Shaping a nanobody against the RQC P-site tRNA stabilizing factor

A phenylalanine on a strand, with several isoleucines nearby, is the landmark of this site on the RQC P-site tRNA stabilizing factor from a Clostridiales bacterium. Charged loops lie around this hydrophobic patch.

The target, possibly one domain of the protein: MRIDKFLKVSRIIKRRTIANEAADNGRISVNGKVVKPSYDIKINDIVEIKFGDQTSKFKITAIPTKQSVRTDEVAEMID

The starting nanobody: QVQLQESGGGLEQAGDSLRLSCAASGLTSRTGGAGWFRQAPGKEREFVAYIRLSDGSTYYTNSVKGRFTISRDNAKNTVYLQMNSLKPEDTAVYYCARALVWIGGYQPDDFSYWGQGTQVTVSS

The two are predicted to dock like this:
Amino acid sequence: MRIDKFLKVSRIIKRRTIANEAADNGRISVNGKVVKPSYDIKINDIVEIKFGDQTSKFKITAIPTKQSVRTDEVAEMID
Amino acid sequence: QVQLQESGGGLEQAGDSLRLSCAASGLTSRTGGAGWFRQAPGKEREFVAYIRLSDGSTYYTNSVKGRFTISRDNAKNTVYLQMNSLKPEDTAVYYCARALVWIGGYQPDDFSYWGQGTQVTVSS
């Protein structure tokens, strides 16, 4: 599953166009490396998203099987 | 289950104060933030206030600055909106919302989870 689709389906970034632009603009890192919107997610990937001075971090714990899921079904948000 | 529950709405007179609460369950992360929105009849849902849960930084729409205060109690997983100097124009259904990531703006679609709303009515 593409990371831009994962962000929408998991409700982390519900607008897929915004998720796509965030990755294209280098705001999304996986395991310390900036990724493209087409990056294929893996279970246990550590994702960081940076907007302005705010960073959000989470671990992918499952790959979604539906078009919309609760965040806690597929990700663990990291403080 | 992620659930947000607003409380504290009611009927007030202009100049009065009211405090809204939003209790969250099933969501304990302090990433992103919490916000309040309001929707008057026939209008779009509009941003009121936002608090960053990690450090407590606050942001307000211009029409409520100096009158409304958003705050949090992380131990209770609860966010508050203190509304002072109420005006009839503040009449709306108030919704709390949670964003897991801040994406540079405060549009309704930028928030992941929503409460069901609480009515605030201000008469002159």

Every structure here is predicted, and every effect is computed from it, not measured. Numbering is sequential along each chain. Each mutant is made from the best binder so far, the template, and compared with it.

We begin with p.Trp102Phe/p.Ile103Leu in CDR3. Trp102 rests on target Phe51 and Gln54, and Ile103 on target Ile13, Ile18 and Phe51. This form is predicted to grip much more tightly and becomes the template. Phe102 keeps both partners, while Leu103 lies against target Ala22 and Phe51. Binder Asp109 gains salt bridges to target Lys14 and Arg15 as binder Asp110 loses its own. The smaller ring and differently branched neighbor may fit better around Phe51, though neither can be credited alone.

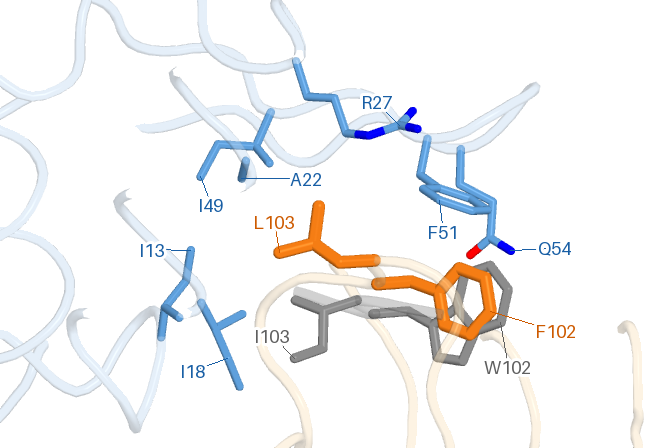
p.Trp102Phe/p.Ile103Leu, with old side chains gray, new ones orange, and target residues including Ala22, Phe51 and Gln54 blue. In every panel, a dashed line is a polar contact in that particular model; some don't hold up in repeat predictions, and the text doesn't count them.

In p.Ser29Asp/p.Tyr50Val/p.Leu103Gly, the original Ser29 touches target Met77 and hydrogen-bonds to Asp79, Tyr50 grazes target Gln54, and Leu103 covers target Ala22 and Phe51. This variant is dropped, with far worse predicted binding. It has no reliable pose. Glycine probably leaves the hydrophobic patch uncovered, and the new aspartate may repel Asp79.

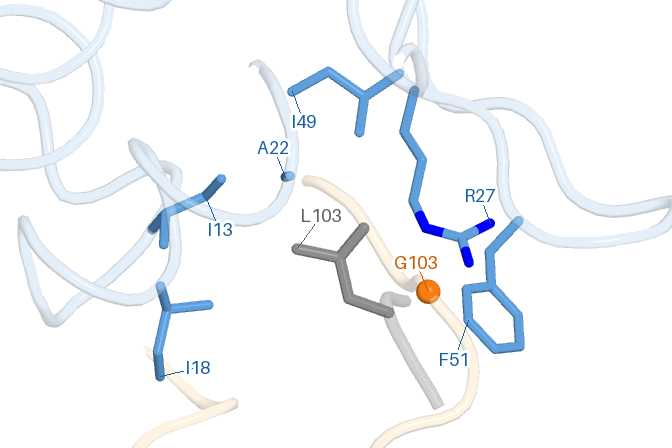
p.Leu103Gly laid onto the template's pose, near target Ala22 and Phe51.

Next is p.Tyr50Arg/p.Leu100Tyr/p.Tyr113Phe. Tyr50 skims target Gln54, Leu100 contacts target Ile12, Ser56 and Thr71, and Tyr113 leans on target Arg11 and hydrogen-bonds to Thr71. As modeled, the combination appears to impair binding severely, and placement is uncertain. Tyrosine may crowd the leucine's space, while Phe113 lacks a hydroxyl to offer Thr71.

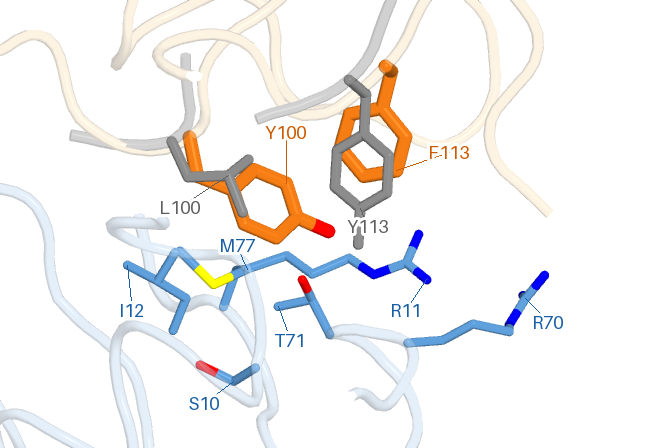
p.Leu100Tyr/p.Tyr113Phe beside target Arg11, Ile12 and Thr71.

With p.Leu103Ile/p.Ser112Phe, we replace the leucine on target Ala22 and Phe51 and a serine that hydrogen-bonds to the target backbone at Arg11 and Ile12. The predicted grip is much looser. Ile103 returns to its starting contacts, and Phe112 lies on target Arg11 and Lys14 without the serine's bonds. Binder Leu100 and Tyr113 also lose a hydrogen bond each, suggesting that CDR3 sits less snugly.

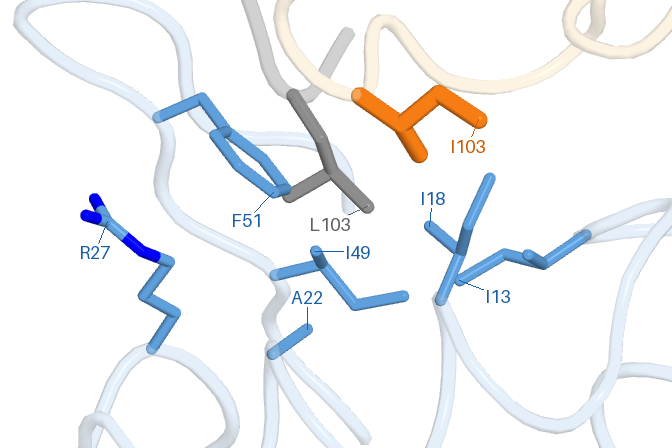
p.Leu103Ile among target Ile13, Ile18, Ala22 and Phe51.

The mutant p.Leu27Glu/p.Thr31Asn/p.Ser112Thr spans CDR1 and CDR3. Leu27 has no steady partner, Thr31 touches target Ser56 and Met77 and bonds to Asp79 and the Ile78 backbone, and Ser112 bonds to target Arg11 and Ile12. This variant is a keeper, predicted to bind better, and becomes the template. Asn31 bonds to the target backbone at both Lys57 and Ile78, Thr112 keeps the Arg11 bond and adds packing there, and Glu27 only brushes Met77. The longer amide may reach the backbone more easily, although three mutations share the result.

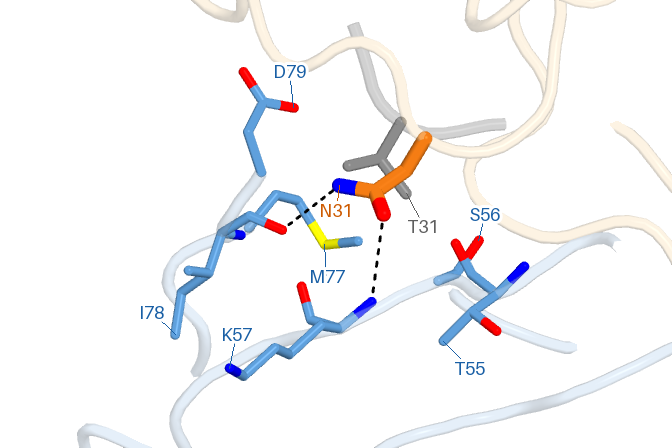
p.Thr31Asn with target Ser56, Lys57, Met77 and Ile78.

In p.Ser29Arg/p.Tyr113Gln, both original residues now make only glancing contacts, Ser29 with target Met77 and Asp79, and Tyr113 with target Thr71 and Asp72. The modeled pair appears to impair binding greatly, leaving no dependable pose. Such light contacts do not explain the loss.

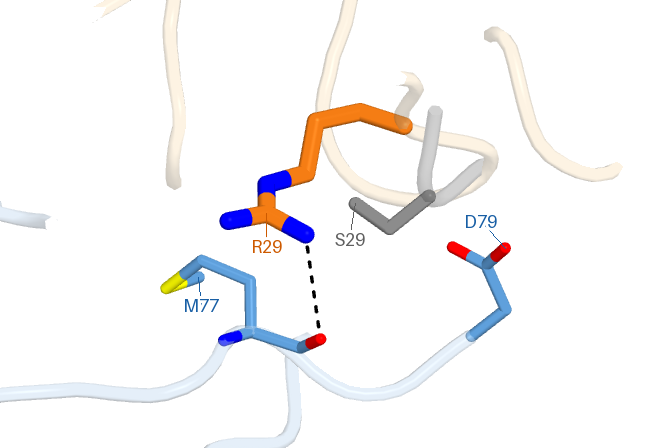
p.Ser29Arg near target Met77 and Asp79.

Consider p.Ser29Glu/p.Val101Ile/p.Leu103Pro. Ser29 skims target Met77 and Asp79, Val101 nestles among target Ile12, Ile13, Ile49 and Ser56, and Leu103 meets target Ile13, Ala22 and Phe51. This form is expected to hold far less tightly and cannot be placed with confidence. Proline may distort CDR3, and isoleucine may overfill the valine's niche.

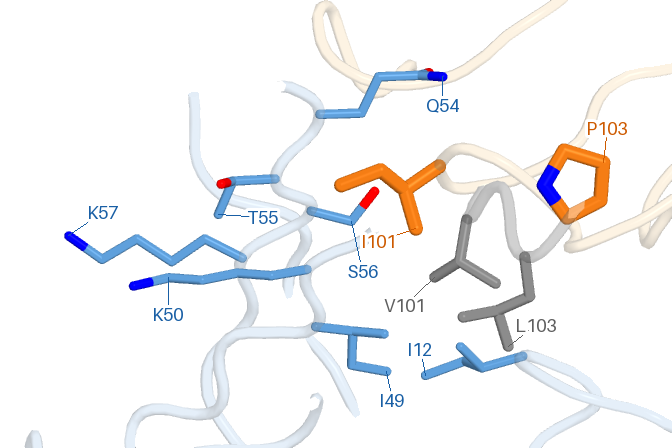
p.Val101Ile/p.Leu103Pro laid onto the template's pose, with target Ile12, Ile49 and Ser56.

For p.Arg30Ile/p.Phe102Asp, the contacts at stake are Arg30's backbone bond to target Asp79 and Phe102's packing against target Phe51 and Gln54. The variant is discarded, as computed binding is far worse. No clear pose emerges, but a carboxylate would plausibly be a poor partner for the Phe51 ring.

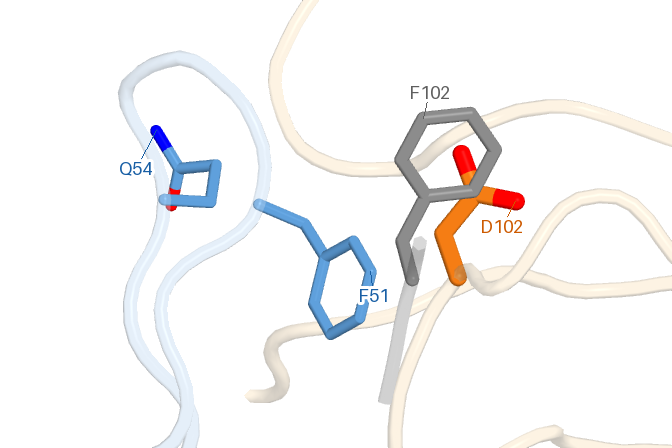
p.Phe102Asp facing target Phe51 and Gln54.

The pair p.Ser29Asp/p.Asp109Asn changes the serine near target Met77 and Asp79 and an aspartate lying against target Arg15. In the model it appears to weaken binding sharply, with no settled pose. Electrostatics could be responsible, since negative charge is added near an acid and removed near an arginine.

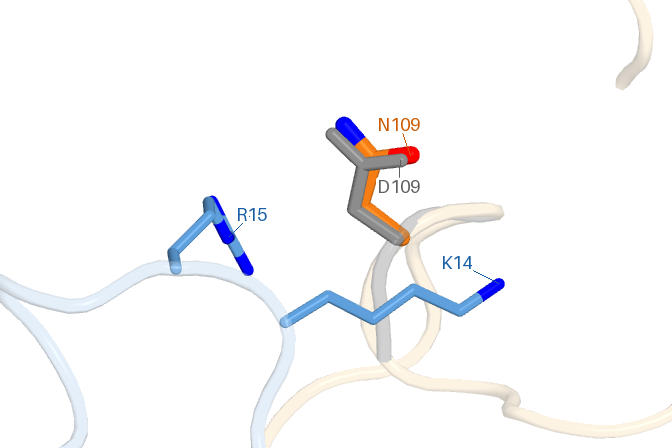
p.Asp109Asn laid onto the template's pose, beside target Lys14 and Arg15.

Now take p.Arg52His/p.Val101Tyr/p.Phe111Asp. Arg52 in CDR2 forms a salt bridge with target Asp53 and bonds to Gln54, Val101 sits among the target isoleucines, and Phe111's backbone bonds to target Lys14. This form has a much weaker predicted grip and an uncertain position. Histidine probably cannot sustain the salt bridge, and tyrosine may be too bulky at 101.

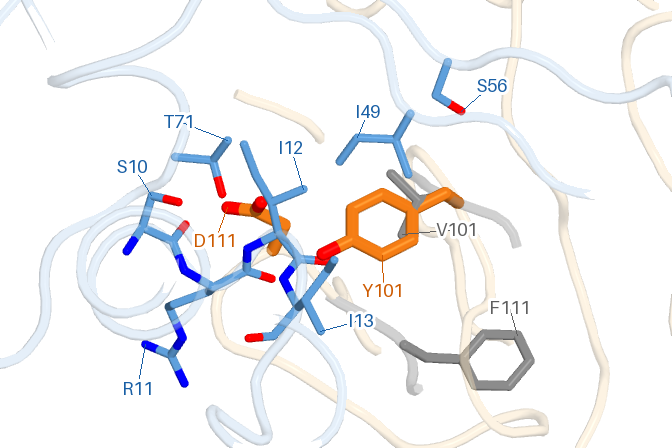
p.Val101Tyr/p.Phe111Asp laid onto the template's pose, with target Ile12, Ile13 and Ile49.

In p.Asn31Ser/p.Phe111Met, the outgoing asparagine touches target Ser56 and Met77 and bridges Lys57 and Ile78, while Phe111 bonds to target Lys14. We drop this variant, which is predicted to bind worse. Met111 preserves the backbone bond, but Ser31 keeps only the Ser56 contact. Serine seems too short to make the bridge, and a bond gained between binder Ser29 and target Asp79 apparently does not compensate.

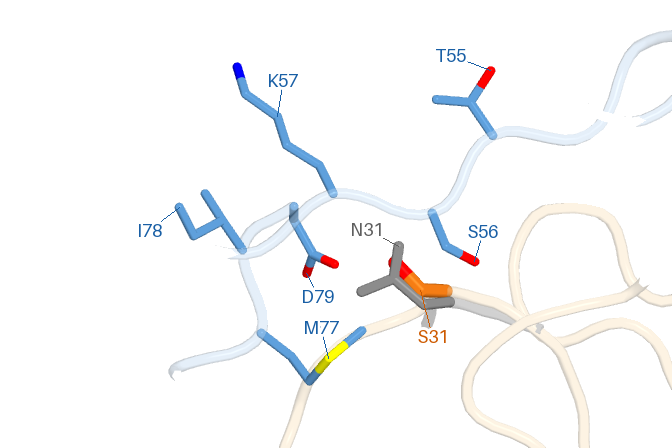
p.Asn31Ser with target Ser56, Lys57, Met77 and Ile78.

With p.Leu100His/p.Asp110Trp, we change a leucine that rests on target Thr71 and Met77, its backbone bonded to Ser56, and an aspartate that in this template pairs with target Arg15. Modeled together, they appear to damage binding badly. The pose is unreliable, but a polar ring at 100 and a forfeited salt bridge are both likely costs.

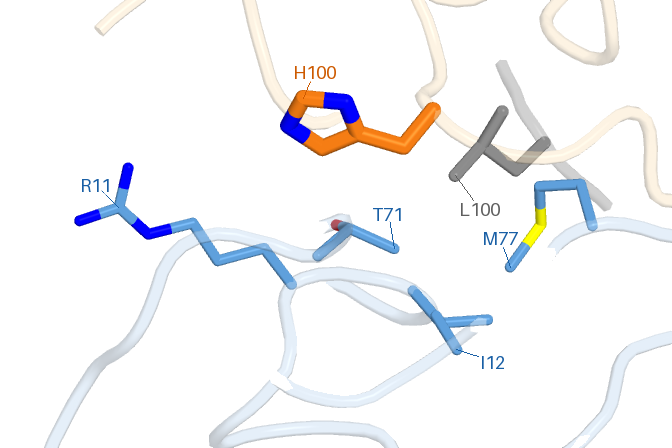
p.Leu100His near target Ile12, Thr71 and Met77.

The mutant p.Leu100Phe/p.Tyr113Trp enlarges the leucine on target Thr71 and Met77 and the tyrosine grazing target Thr71 and Asp72. Its computed grip is far weaker, with no convincing placement. Both positions stay hydrophobic, so size or shape is the more likely problem.

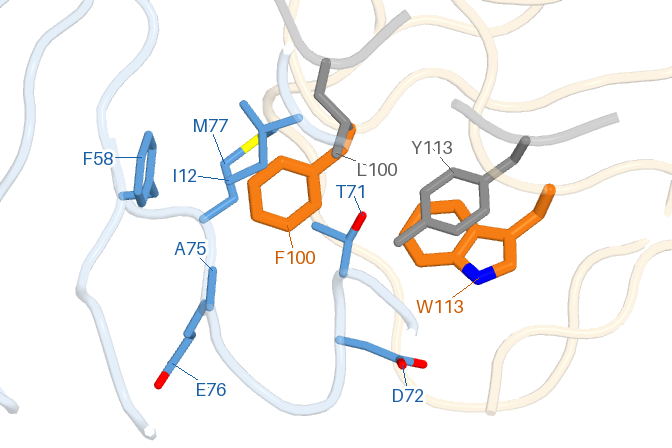
p.Leu100Phe/p.Tyr113Trp with target Ile12, Thr71, Asp72 and Met77.

Before p.Leu100Gln/p.Gln107Asp/p.Thr112Val, Leu100 lies on target Thr71 and Met77, Gln107 brushes target Arg15, and Thr112 bonds to the target's Arg11 backbone. This variant is set aside, with much poorer predicted binding and no trustworthy pose. Valine has threonine's shape without its hydroxyl, and glutamine makes a greasy contact polar; either could matter.

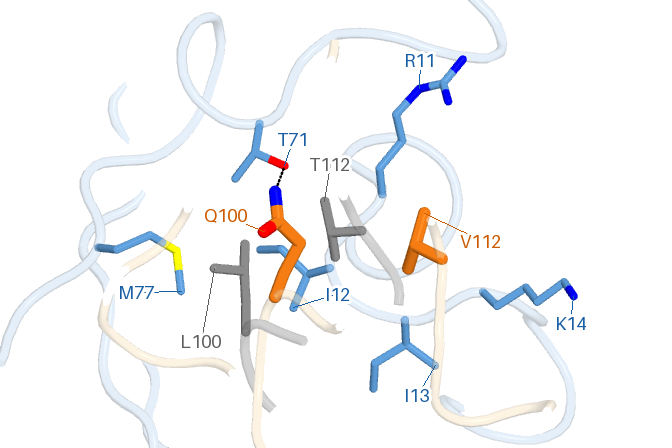
p.Leu100Gln/p.Thr112Val beside target Arg11, Thr71 and Met77.

The pair p.Asp109Gln/p.Asp110Ser neutralizes two acids at target Arg15, the first packed against it and the second salt-bridged. As modeled, it appears to impair binding. Gln109 still touches Arg15, but Ser110 has no steady partner. Binder Leu103 also leaves target Phe51, and binder Phe111 loses its bond to target Lys14, so the charge pairing may help seat the whole loop.

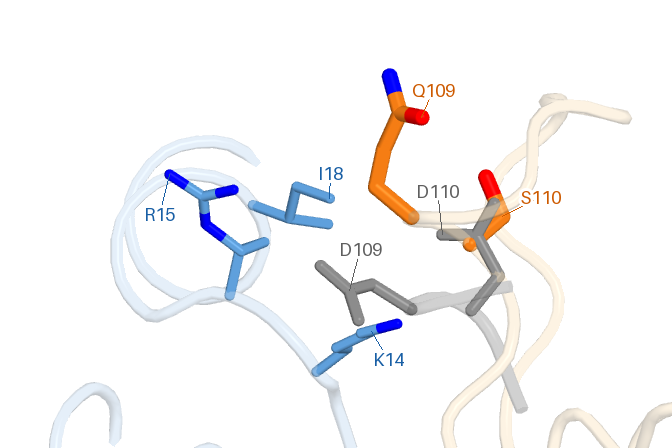
p.Asp109Gln/p.Asp110Ser near target Lys14, Arg15 and Ile18.

In p.Arg30Ser/p.Gly104Leu/p.Thr112Ala, the original Arg30 bonds to target Asp79, Gly104 just reaches target Phe51, and Thr112 bonds to target Arg11. This form is predicted to grip far less tightly, and its pose is unresolved. Alanine cannot supply a side-chain hydrogen bond, and there may be no room for leucine at 104.

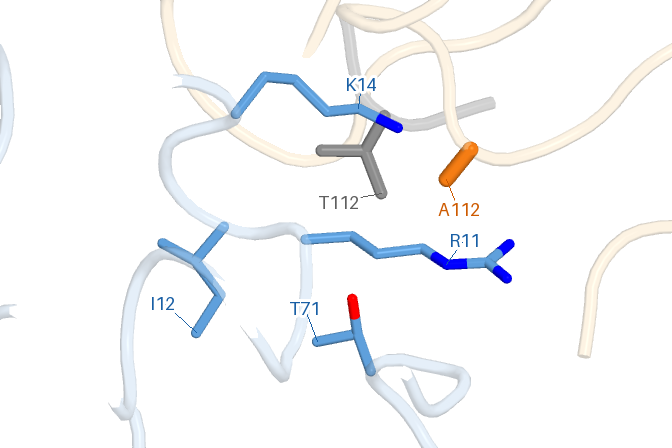
p.Thr112Ala with target Arg11, Ile12 and Lys14.

Next, p.Arg30Gly/p.Asp109Ala trims the arginine whose backbone bonds to target Asp79 and the aspartate against target Arg15. The variant is dropped, with far worse expected binding and no firm placement. Glycine may loosen CDR1, while alanine removes a charge that probably suits the target's basic loop.

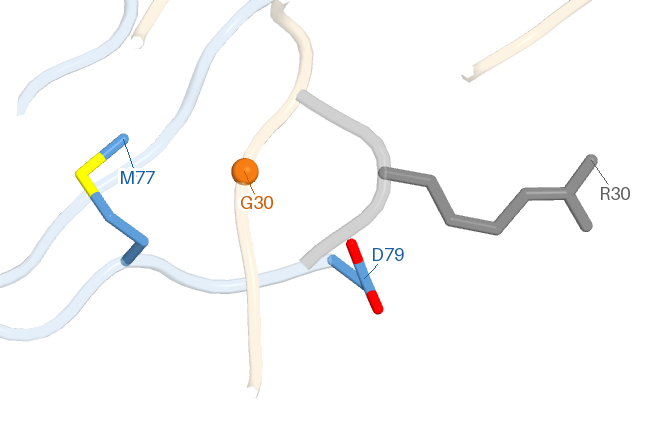
p.Arg30Gly laid onto the template's pose, near target Met77 and Asp79.

For p.Leu103Trp/p.Thr112Asn/p.Tyr113Thr, Leu103 starts on target Ile13, Ala22 and Phe51, Thr112 on target Arg11, and Tyr113 lightly against target Thr71 and Asp72. The modeled trio appears to impair binding heavily. Without a credible pose, I can only suspect that tryptophan is too large for the patch and that asparagine cannot mimic threonine's bond.

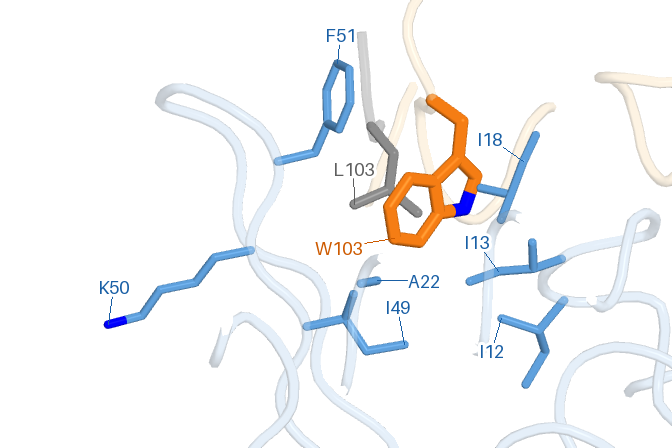
p.Leu103Trp among target Ile13, Ile18, Ala22 and Phe51.

With p.Leu100Glu/p.Gly104Leu, we replace the leucine on target Thr71 and Met77 and the glycine at the edge of target Phe51. The predicted hold is much weaker, and the binder's position is doubtful. Partly burying a charge is probably costly, and leucine may strain the loop at 104.

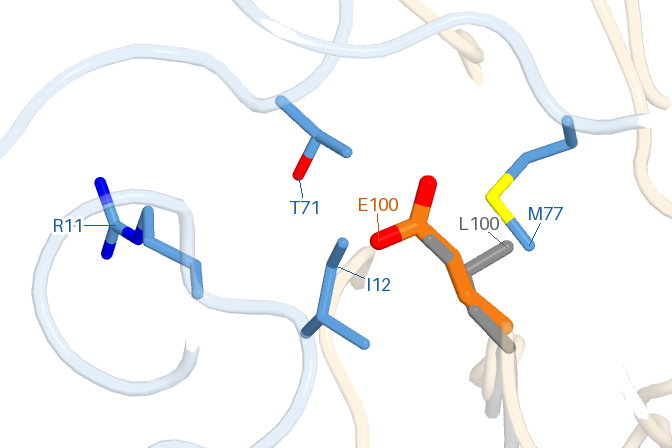
p.Leu100Glu laid onto the template's pose, with target Ile12, Thr71 and Met77.

The best design overall is p.Leu27Glu/p.Thr31Asn/p.Trp102Phe/p.Ile103Leu/p.Ser112Thr. It has a confidently modeled interface and is predicted to bind far better than the starting nanobody.

Its sequence: QVQLQESGGGLEQAGDSLRLSCAASGETSRNGGAGWFRQAPGKEREFVAYIRLSDGSTYYTNSVKGRFTISRDNAKNTVYLQMNSLKPEDTAVYYCARALVFLGGYQPDDFTYWGQGTQVTVSS

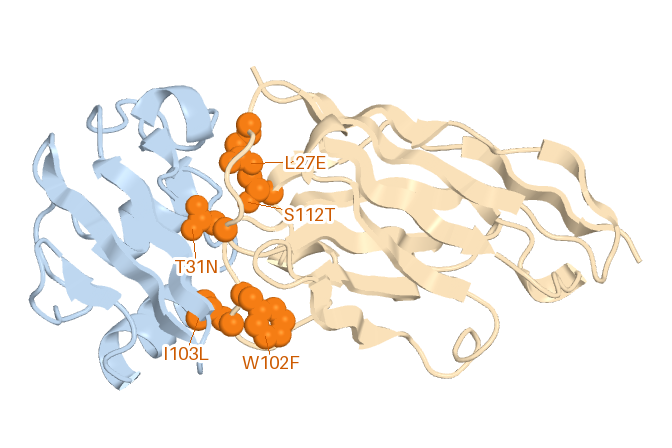
The final complex, with the target pale blue, the binder pale orange and the side chains that differ from the start as orange spheres.

The predictions favor a closely fitted hydrophobic stretch in CDR3: Leu100 on target Thr71 and Met77, Val101 among the target isoleucines, and Phe102 and Leu103 around target Phe51. At the rim they favor side chains that hydrogen-bond to the target backbone, namely an amide at binder position 31 and a small hydroxyl-bearing residue at 112. They also favor matched charges, with binder Asp109 and Asp110 facing target Arg15, and binder Arg52 facing target Asp53.

Because the mutations always come in groups, advice on any single position is an inference. Still, the predictions argue against aromatic or polar residues at binder position 100, extra bulk at 101 or 104, an acid at 102, and glycine, proline or tryptophan at 103. They also favor leaving the binder's Ser29, Arg30 and Tyr113 in place, and keeping both the hydroxyl at 112 and the acidic pair beside target Arg15.